Engineer: The binder covers a patch of strands, loops and helices on a bacterial PIN domain-containing protein, where hydrophobic side chains lie among charged ones.

The target sequence is: MILYLDTSALVKLYAEEAGSGLVRQRVRDSDLIATSLVAYAEARSALARKGRSREISRPALTQCKKEFERDWLRLHRLPIDETLIRKAGQLAEEYALRALDALHLATADLMQITLRDAVTFACFDDALNKAAEARGLALLVRP

The starting minibinder, 65 residues long, is: MSKKKRDFLRRVVEHLYSIFLNADAGSEEGRAAEYEDFLEQAYGAALFNGMSDEEFVELVKEVTQ

Predicted structure:
Amino acid sequence: MILYLDTSALVKLYAEEAGSGLVRQRVRDSDLIATSLVAYAEARSALARKGRSREISRPALTQCKKEFERDWLRLHRLPIDETLIRKAGQLAEEYALRALDALHLATADLMQITLRDAVTFACFDDALNKAAEARGLALLVRP
Amino acid sequence: MSKKKRDFLRRVVEHLYSIFLNADAGSEEGRAAEYEDFLEQAYGAALFNGMSDEEFVELVKEVTQ
């Protein structure tokens, strides 16, 4: 199974919240874990916010960042180019998506084509999940 | 390792190598960094699927020739 993580799903591996158990289980059951290069900046921002809001302690934040950096080097990370951004714009218009959600969708859609294998899309937003299903992606979270 | 899983990993390594080949590195140092990034990602996939270091080296050679 190829598992594509959007940033909300990726962060659940490092900061415990609802859905973390499901994401960890599906990671263990996967043959490839993938995300977009943009997920790095998004994840660092999300983890920092959890530290500022005191959802996680400073020592826990330091440990989360350390684990994230270790894993990041070996994740299947998809680059962002002009072709991908233009596709993301089309999907954002077609499915009424936020820009970064459309970028994640475009990236997962491209992976399915390139690897000629089914991709399971992991996100926790109903609108994005509906769009992913319409693109023929399998879903981690059924709406 | 099964043939099916090795064939899957070959497609992954080929995809990662094509990303490297198409990268605009801007310098020899940037080109080297892109190649290292290719290798790190490929190795991560290999380890995650239980490929030995020897099998991984052979696969990378097959793809990058």
């Amino acid at each position: 199974m190829i598992l594509y993580l959007d940033t909300s799903a990726l962060v659940k591996l490092y900061a415990e919240e609802a859905g973390s158990g499901l994401v960890r289980q599906r990671v263990r059951d996967s043959d490839l874990i993938a995300t977009s290069l943009v997920a790095y900046a998004e994840a660092r921002s999300a983890l920092a916010r959890k530290g500022r809001s005191r959802e996680i302690s400073r020592p826990a934040l330091t440990q989360c960042k350390k684990e994230f950096e270790r894993d990041w080097l070996r994740l299947h990370r998809l680059p962002i180019d002009e072709t991908l951004i233009r596709k993301a714009g089309q999907l954002a218009e077609e499915y009424a998506l936020r820009a970064l959600d459309a970028l994640h969708l475009a990236t997962a859609d491209l992976m399915q084509i390139t690897l000629r294998d089914a991709v399971t899309f992991a996100c926790f937003d109903d609108a994005l999940n509906k769009a992913a299903e319409a693109r023929g992606l399998a879903l981690l979270v059924r709406p | 390792m099964s043939k099916k899983k090795r064939d899957f990993l070959r497609r992954v390594v080929e995809h990662l190598y094509s990303i490297f080949l198409n990268a605009d590195a801007g310098s020899e140092e940037g080109r080297a960094a892109e190649y290292e990034d290719f290798l790190e990602q490929a190795y991560g996939a290999a380890l995650f699927n239980g490929m030995s270091d020897e099998e991984f080296v052979e696969l990378v050679k097959e793809v990058t020739q």

How do they meet?

Analyst: Binder helix 1 lies against the target's I2, L32, H76 and L115, while helix 2 reaches R74, R77 and the region around D31. All structures here are computed, so every effect on binding is a prediction rather than a measurement.

Engineer: What does F8D do in binder helix 1?

Analyst: The mutant is a far poorer predicted binder. F8 rests against target I2, D31 and L32. The mutant has no reliable placement, but aspartate probably sacrifices hydrophobic contact while bringing negative charge near D31.

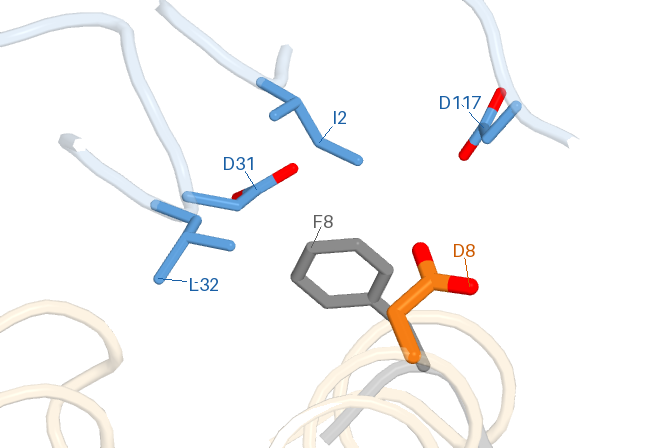
F8D near target I2, D31, L32 and D117, with the old side chain gray, the new one orange and target residues blue. Each close-up shows one of several predicted models, with close polar atoms joined by dashes; the text follows the consensus of the predictions, so the two can differ.

Engineer: And E40P, in helix 2?

Analyst: The predicted effect is strongly negative. E40 forms a salt bridge with target R74. Proline cannot supply that charge and tends to disrupt helices, either of which could explain why the model finds no convincing complex.

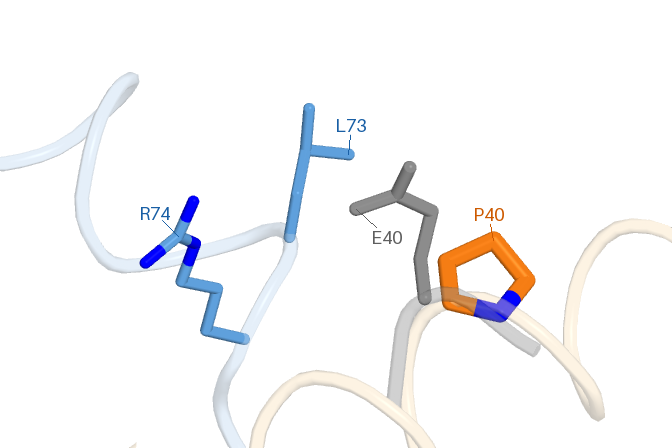
E40P beside target L73 and R74.

Engineer: What about A45V, further along that helix?

Analyst: It is inferior by the score. A45 only grazes target L32 and R74. The mutant's position is uncertain, though branched valine may crowd the space or suit the helix less well.

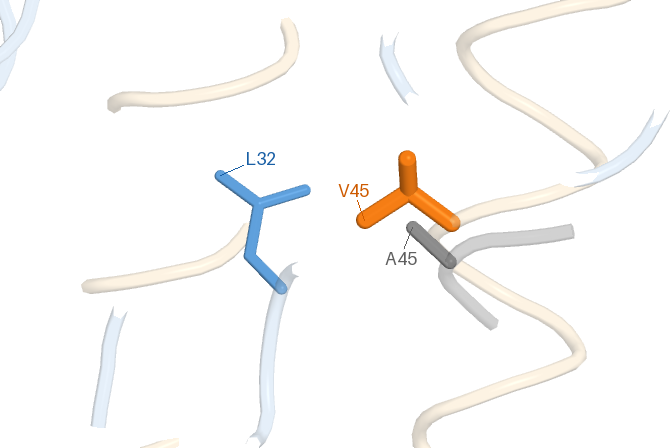
A45V with target L32.

Engineer: How does Q41R fare?

Analyst: The modelled interface deteriorates. Q41, in helix 2, lies against target R77 and hydrogen-bonds to its backbone. No dependable arrangement emerges for arginine, which may be too long for that bond and adds positive charge near R77.

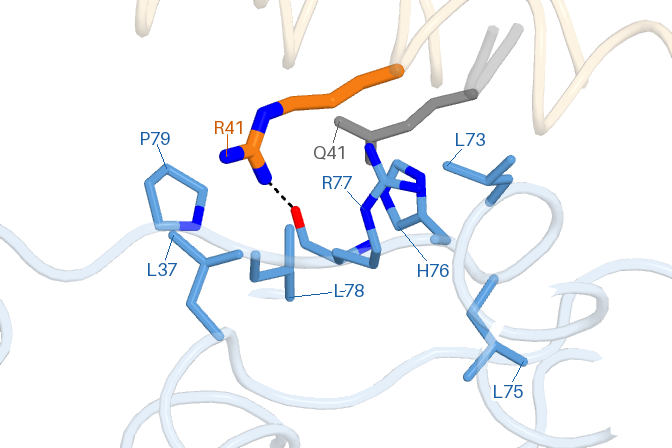
Q41R near target L73, H76, R77 and P79.

Engineer: And the opposite charge, Q41D?

Analyst: That is far inferior by the score, with its docking unresolved. An acid might seem a natural partner for target R77, but shorter aspartate may be unable to reproduce glutamine's backbone bond.

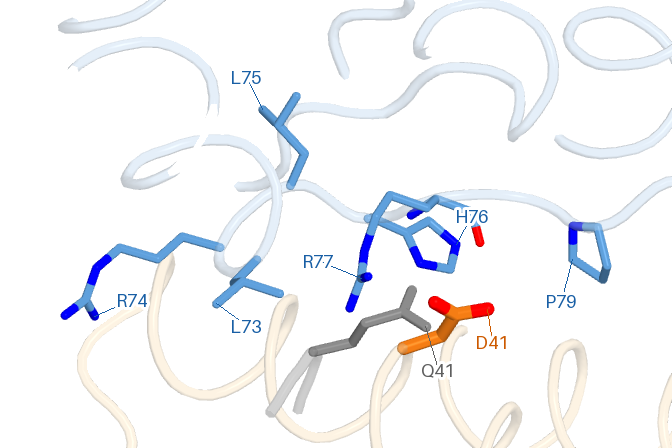
Q41D near target R74, H76 and R77.

Engineer: What happens with K5L, early in helix 1?

Analyst: The predicted effect is negative. K5 pairs with target D31, and leucine has no charge to offer. Losing that salt bridge is the likely cause, although the mutant cannot be placed with confidence.

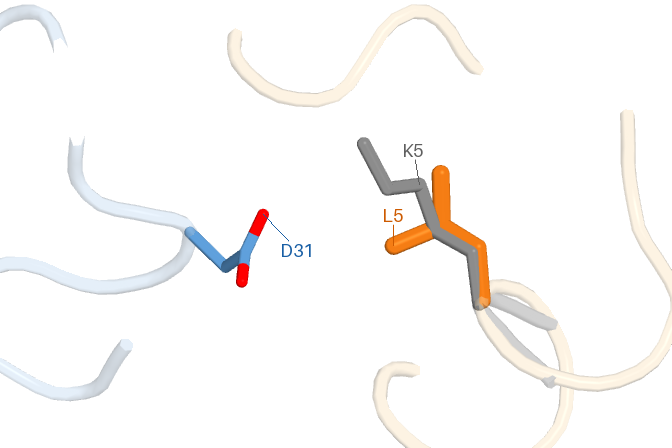
K5L beside target D31, with the mutant laid onto the earlier design's pose.

Engineer: Back at position 41, what about Q41E?

Analyst: The modelled interface deteriorates sharply, leaving no trustworthy pose. Glutamate matches glutamine's size, so length alone cannot explain this position. All three substitutions introduce charge, suggesting that a neutral amide suits the backbone of target R77.

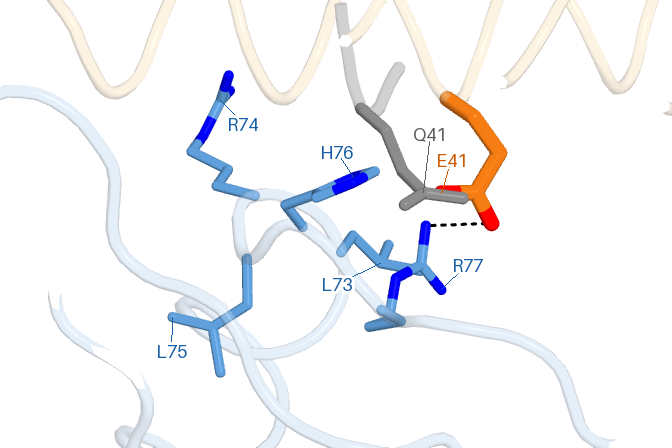
Q41E near target R74, H76 and R77.

Engineer: How about V12Y, in helix 1?

Analyst: It makes a much poorer predicted binder. V12 sits against target L32, a compact hydrophobic pairing. Tyrosine is plausibly too bulky there, though its contacts remain unknown.

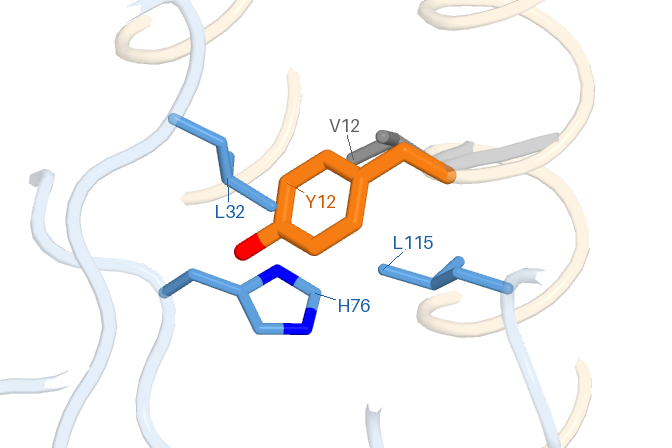
V12Y near target L32, H76 and L115, with the mutant overlaid on the earlier design's pose.

Engineer: What does G44D do in helix 2?

Analyst: By the score, it is inferior. G44 just brushes target R74. Aspartate could in principle pair with that arginine, but no credible complex shows it doing so. There may be little room for a side chain.

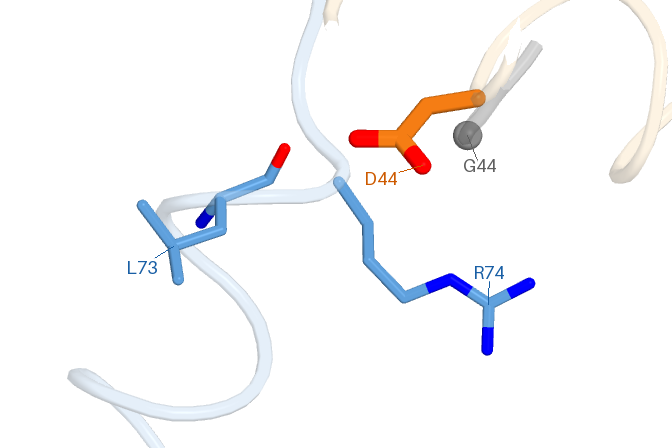
G44D beside target L73 and R74.

Engineer: And F8Y?

Analyst: The predicted effect is large and negative, and the binding geometry is uncertain. Tyrosine adds only a hydroxyl to F8's ring, so the site by target I2 and L32 may lack space or a partner for a polar tip.

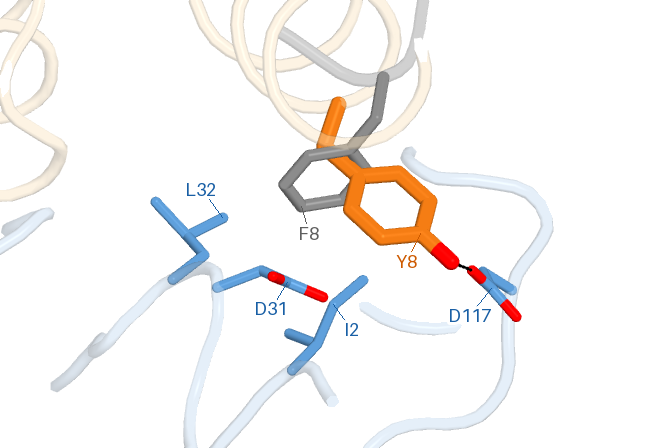
F8Y among target I2, D31, L32 and D117.

Engineer: What comes of L16A, in helix 1?

Analyst: The modelled interface deteriorates greatly. L16 leans on target H76. Alanine probably falls short of that ring and leaves a gap, but the model offers no firm placement to confirm it.

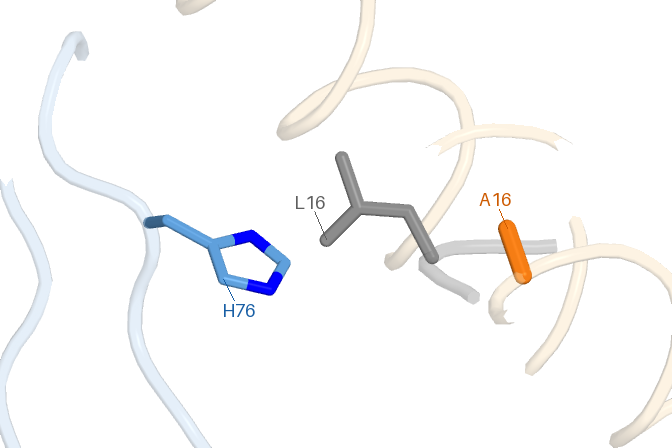
L16A beside target H76.

Engineer: And L16H?

Analyst: This mutant is far inferior by the score and also lacks a reliable pose. Histidine retains bulk but is flat and polar. Together with alanine, it suggests that target H76 favors a sizeable aliphatic neighbor.

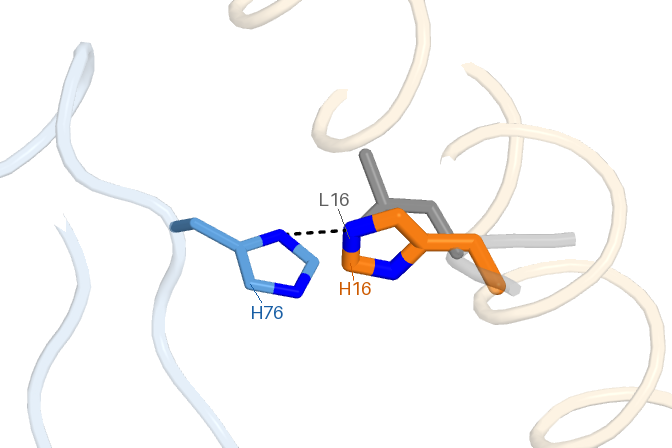
L16H beside target H76.

Engineer: What about F8I?

Analyst: It is a poorer predicted binder, though the drop is smaller than with aspartate or tyrosine. Its placement is doubtful too. Isoleucine stays hydrophobic but changes shape, so all three results point toward a flat, nonpolar ring against target I2 and L32.

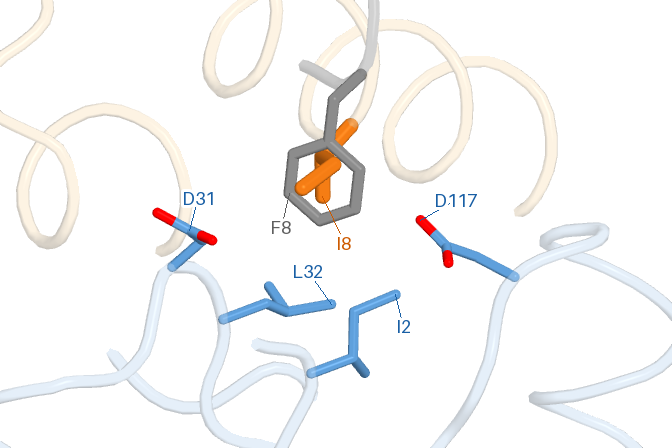
F8I among target I2, D31, L32 and D117.

Engineer: How does H15Q fare, in helix 1?

Analyst: The modelled interface improves greatly, making this the best design so far. Like histidine, glutamine hydrogen-bonds to target H76 and contacts T114 and L115. Elsewhere, binder F8 gains contact with target D117, and binder R11 now rests against L115. The flexible amide may let the helix settle better, though unchanged partners at position 15 leave the large gain only partly explained.

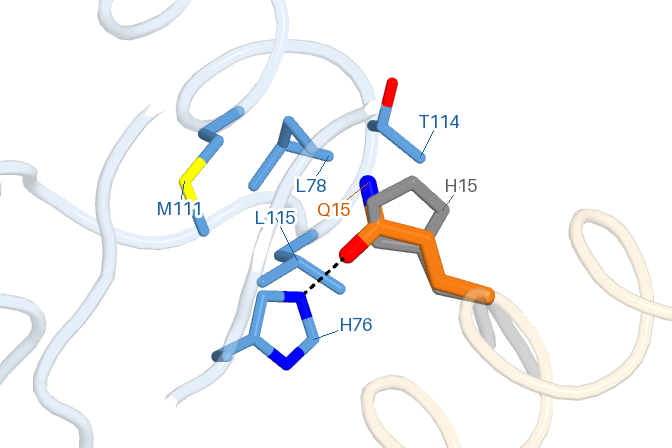
H15Q near target H76, L78, M111, T114 and L115.

Engineer: Building on that mutant, what does Q15T do?

Analyst: The predicted effect is strongly negative, so Q15 stays. The complex becomes uncertain. Threonine is polar, but probably too short to bond with target H76 while touching T114 and L115, as both glutamine and histidine do.

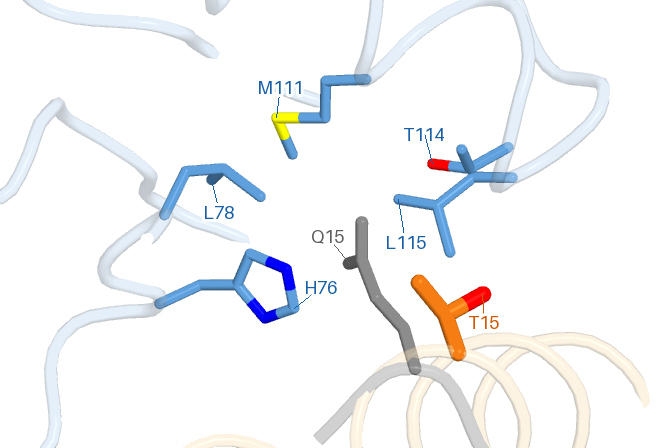
Q15T near target H76, L78, M111, T114 and L115.

Engineer: And F48R, in helix 2?

Analyst: It is a better predicted binder and becomes the best design so far, retaining Q15. F48 lies against target V27, S30, D31 and I33. Arginine keeps contact with D31 and I33 and hydrogen-bonds to the backbones of V27 and S30. Where a helix gives way to a loop, carbonyl oxygens are often exposed, so arginine's donor groups plausibly suit this spot better than a nonpolar ring.

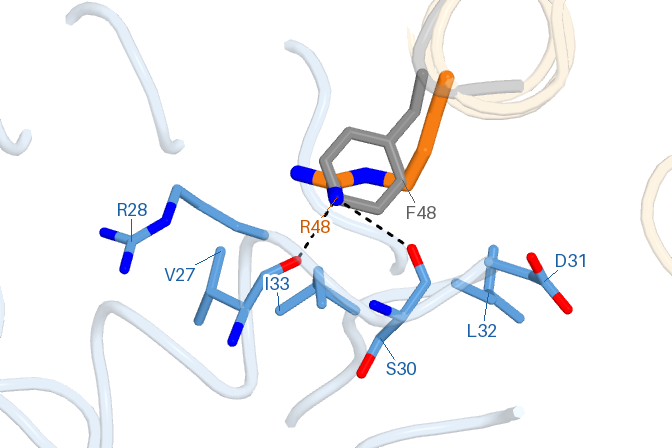
F48R near target V27, R28, S30, D31, L32 and I33.

Engineer: With those two in place, what does D37T do?

Analyst: The mutant is far inferior by the score, so D37 stays. This helix 2 aspartate forms a salt bridge with target R77, whereas threonine touches R74 instead. Binder Q41 also loses its backbone bond and other contact with R77, and binder F8 loses target L32. The salt bridge therefore seems to help position the wider interface.

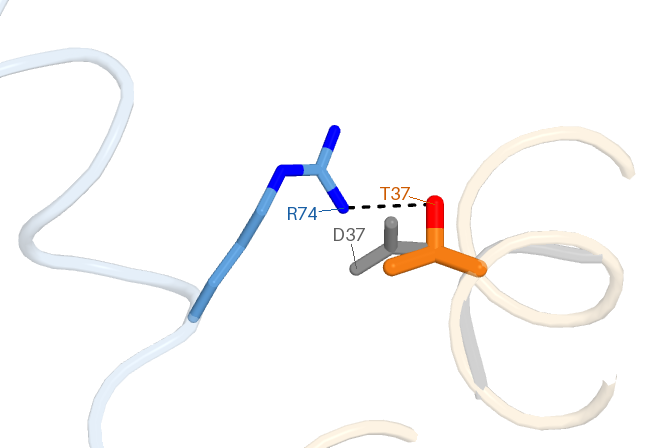
D37T beside target R74, with the old binder laid onto the new pose.

Engineer: Which design is best overall?

Analyst: The one carrying H15Q and F48R. It is a far better predicted binder than the starting design, and its interface is modelled with confidence.

Its sequence is: MSKKKRDFLRRVVEQLYSIFLNADAGSEEGRAAEYEDFLEQAYGAALRNGMSDEEFVELVKEVTQ

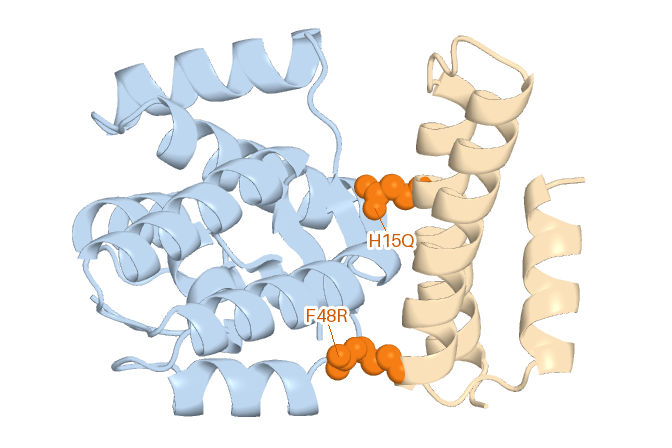
The final complex, with the target pale blue, the binder pale orange and the side chains that differ from the start as orange spheres.

Engineer: So what does this target want from a binder?

Analyst: On helix 1, the predictions favor phenylalanine at 8 against target I2 and L32, compact valine at 12 against L32 and L115, and leucine at 16 against H76. Position 15 does best with glutamine bonding to H76, and lysine at 5 supplies a partner for D31.

On helix 2, they favor acids at 37 and 40 for target R77 and R74, neutral glutamine at 41 for the R77 backbone, and arginine at 48 for the backbones of V27 and S30. Binder R11, I19, Y43 and N49 also make contacts, but their preferences are untested.

The predictions argue against removing those salt bridges, placing charge at 41 or proline at 40, enlarging 12, 44 or 45, shortening 15 or 16, and adding polarity at 8 or 16.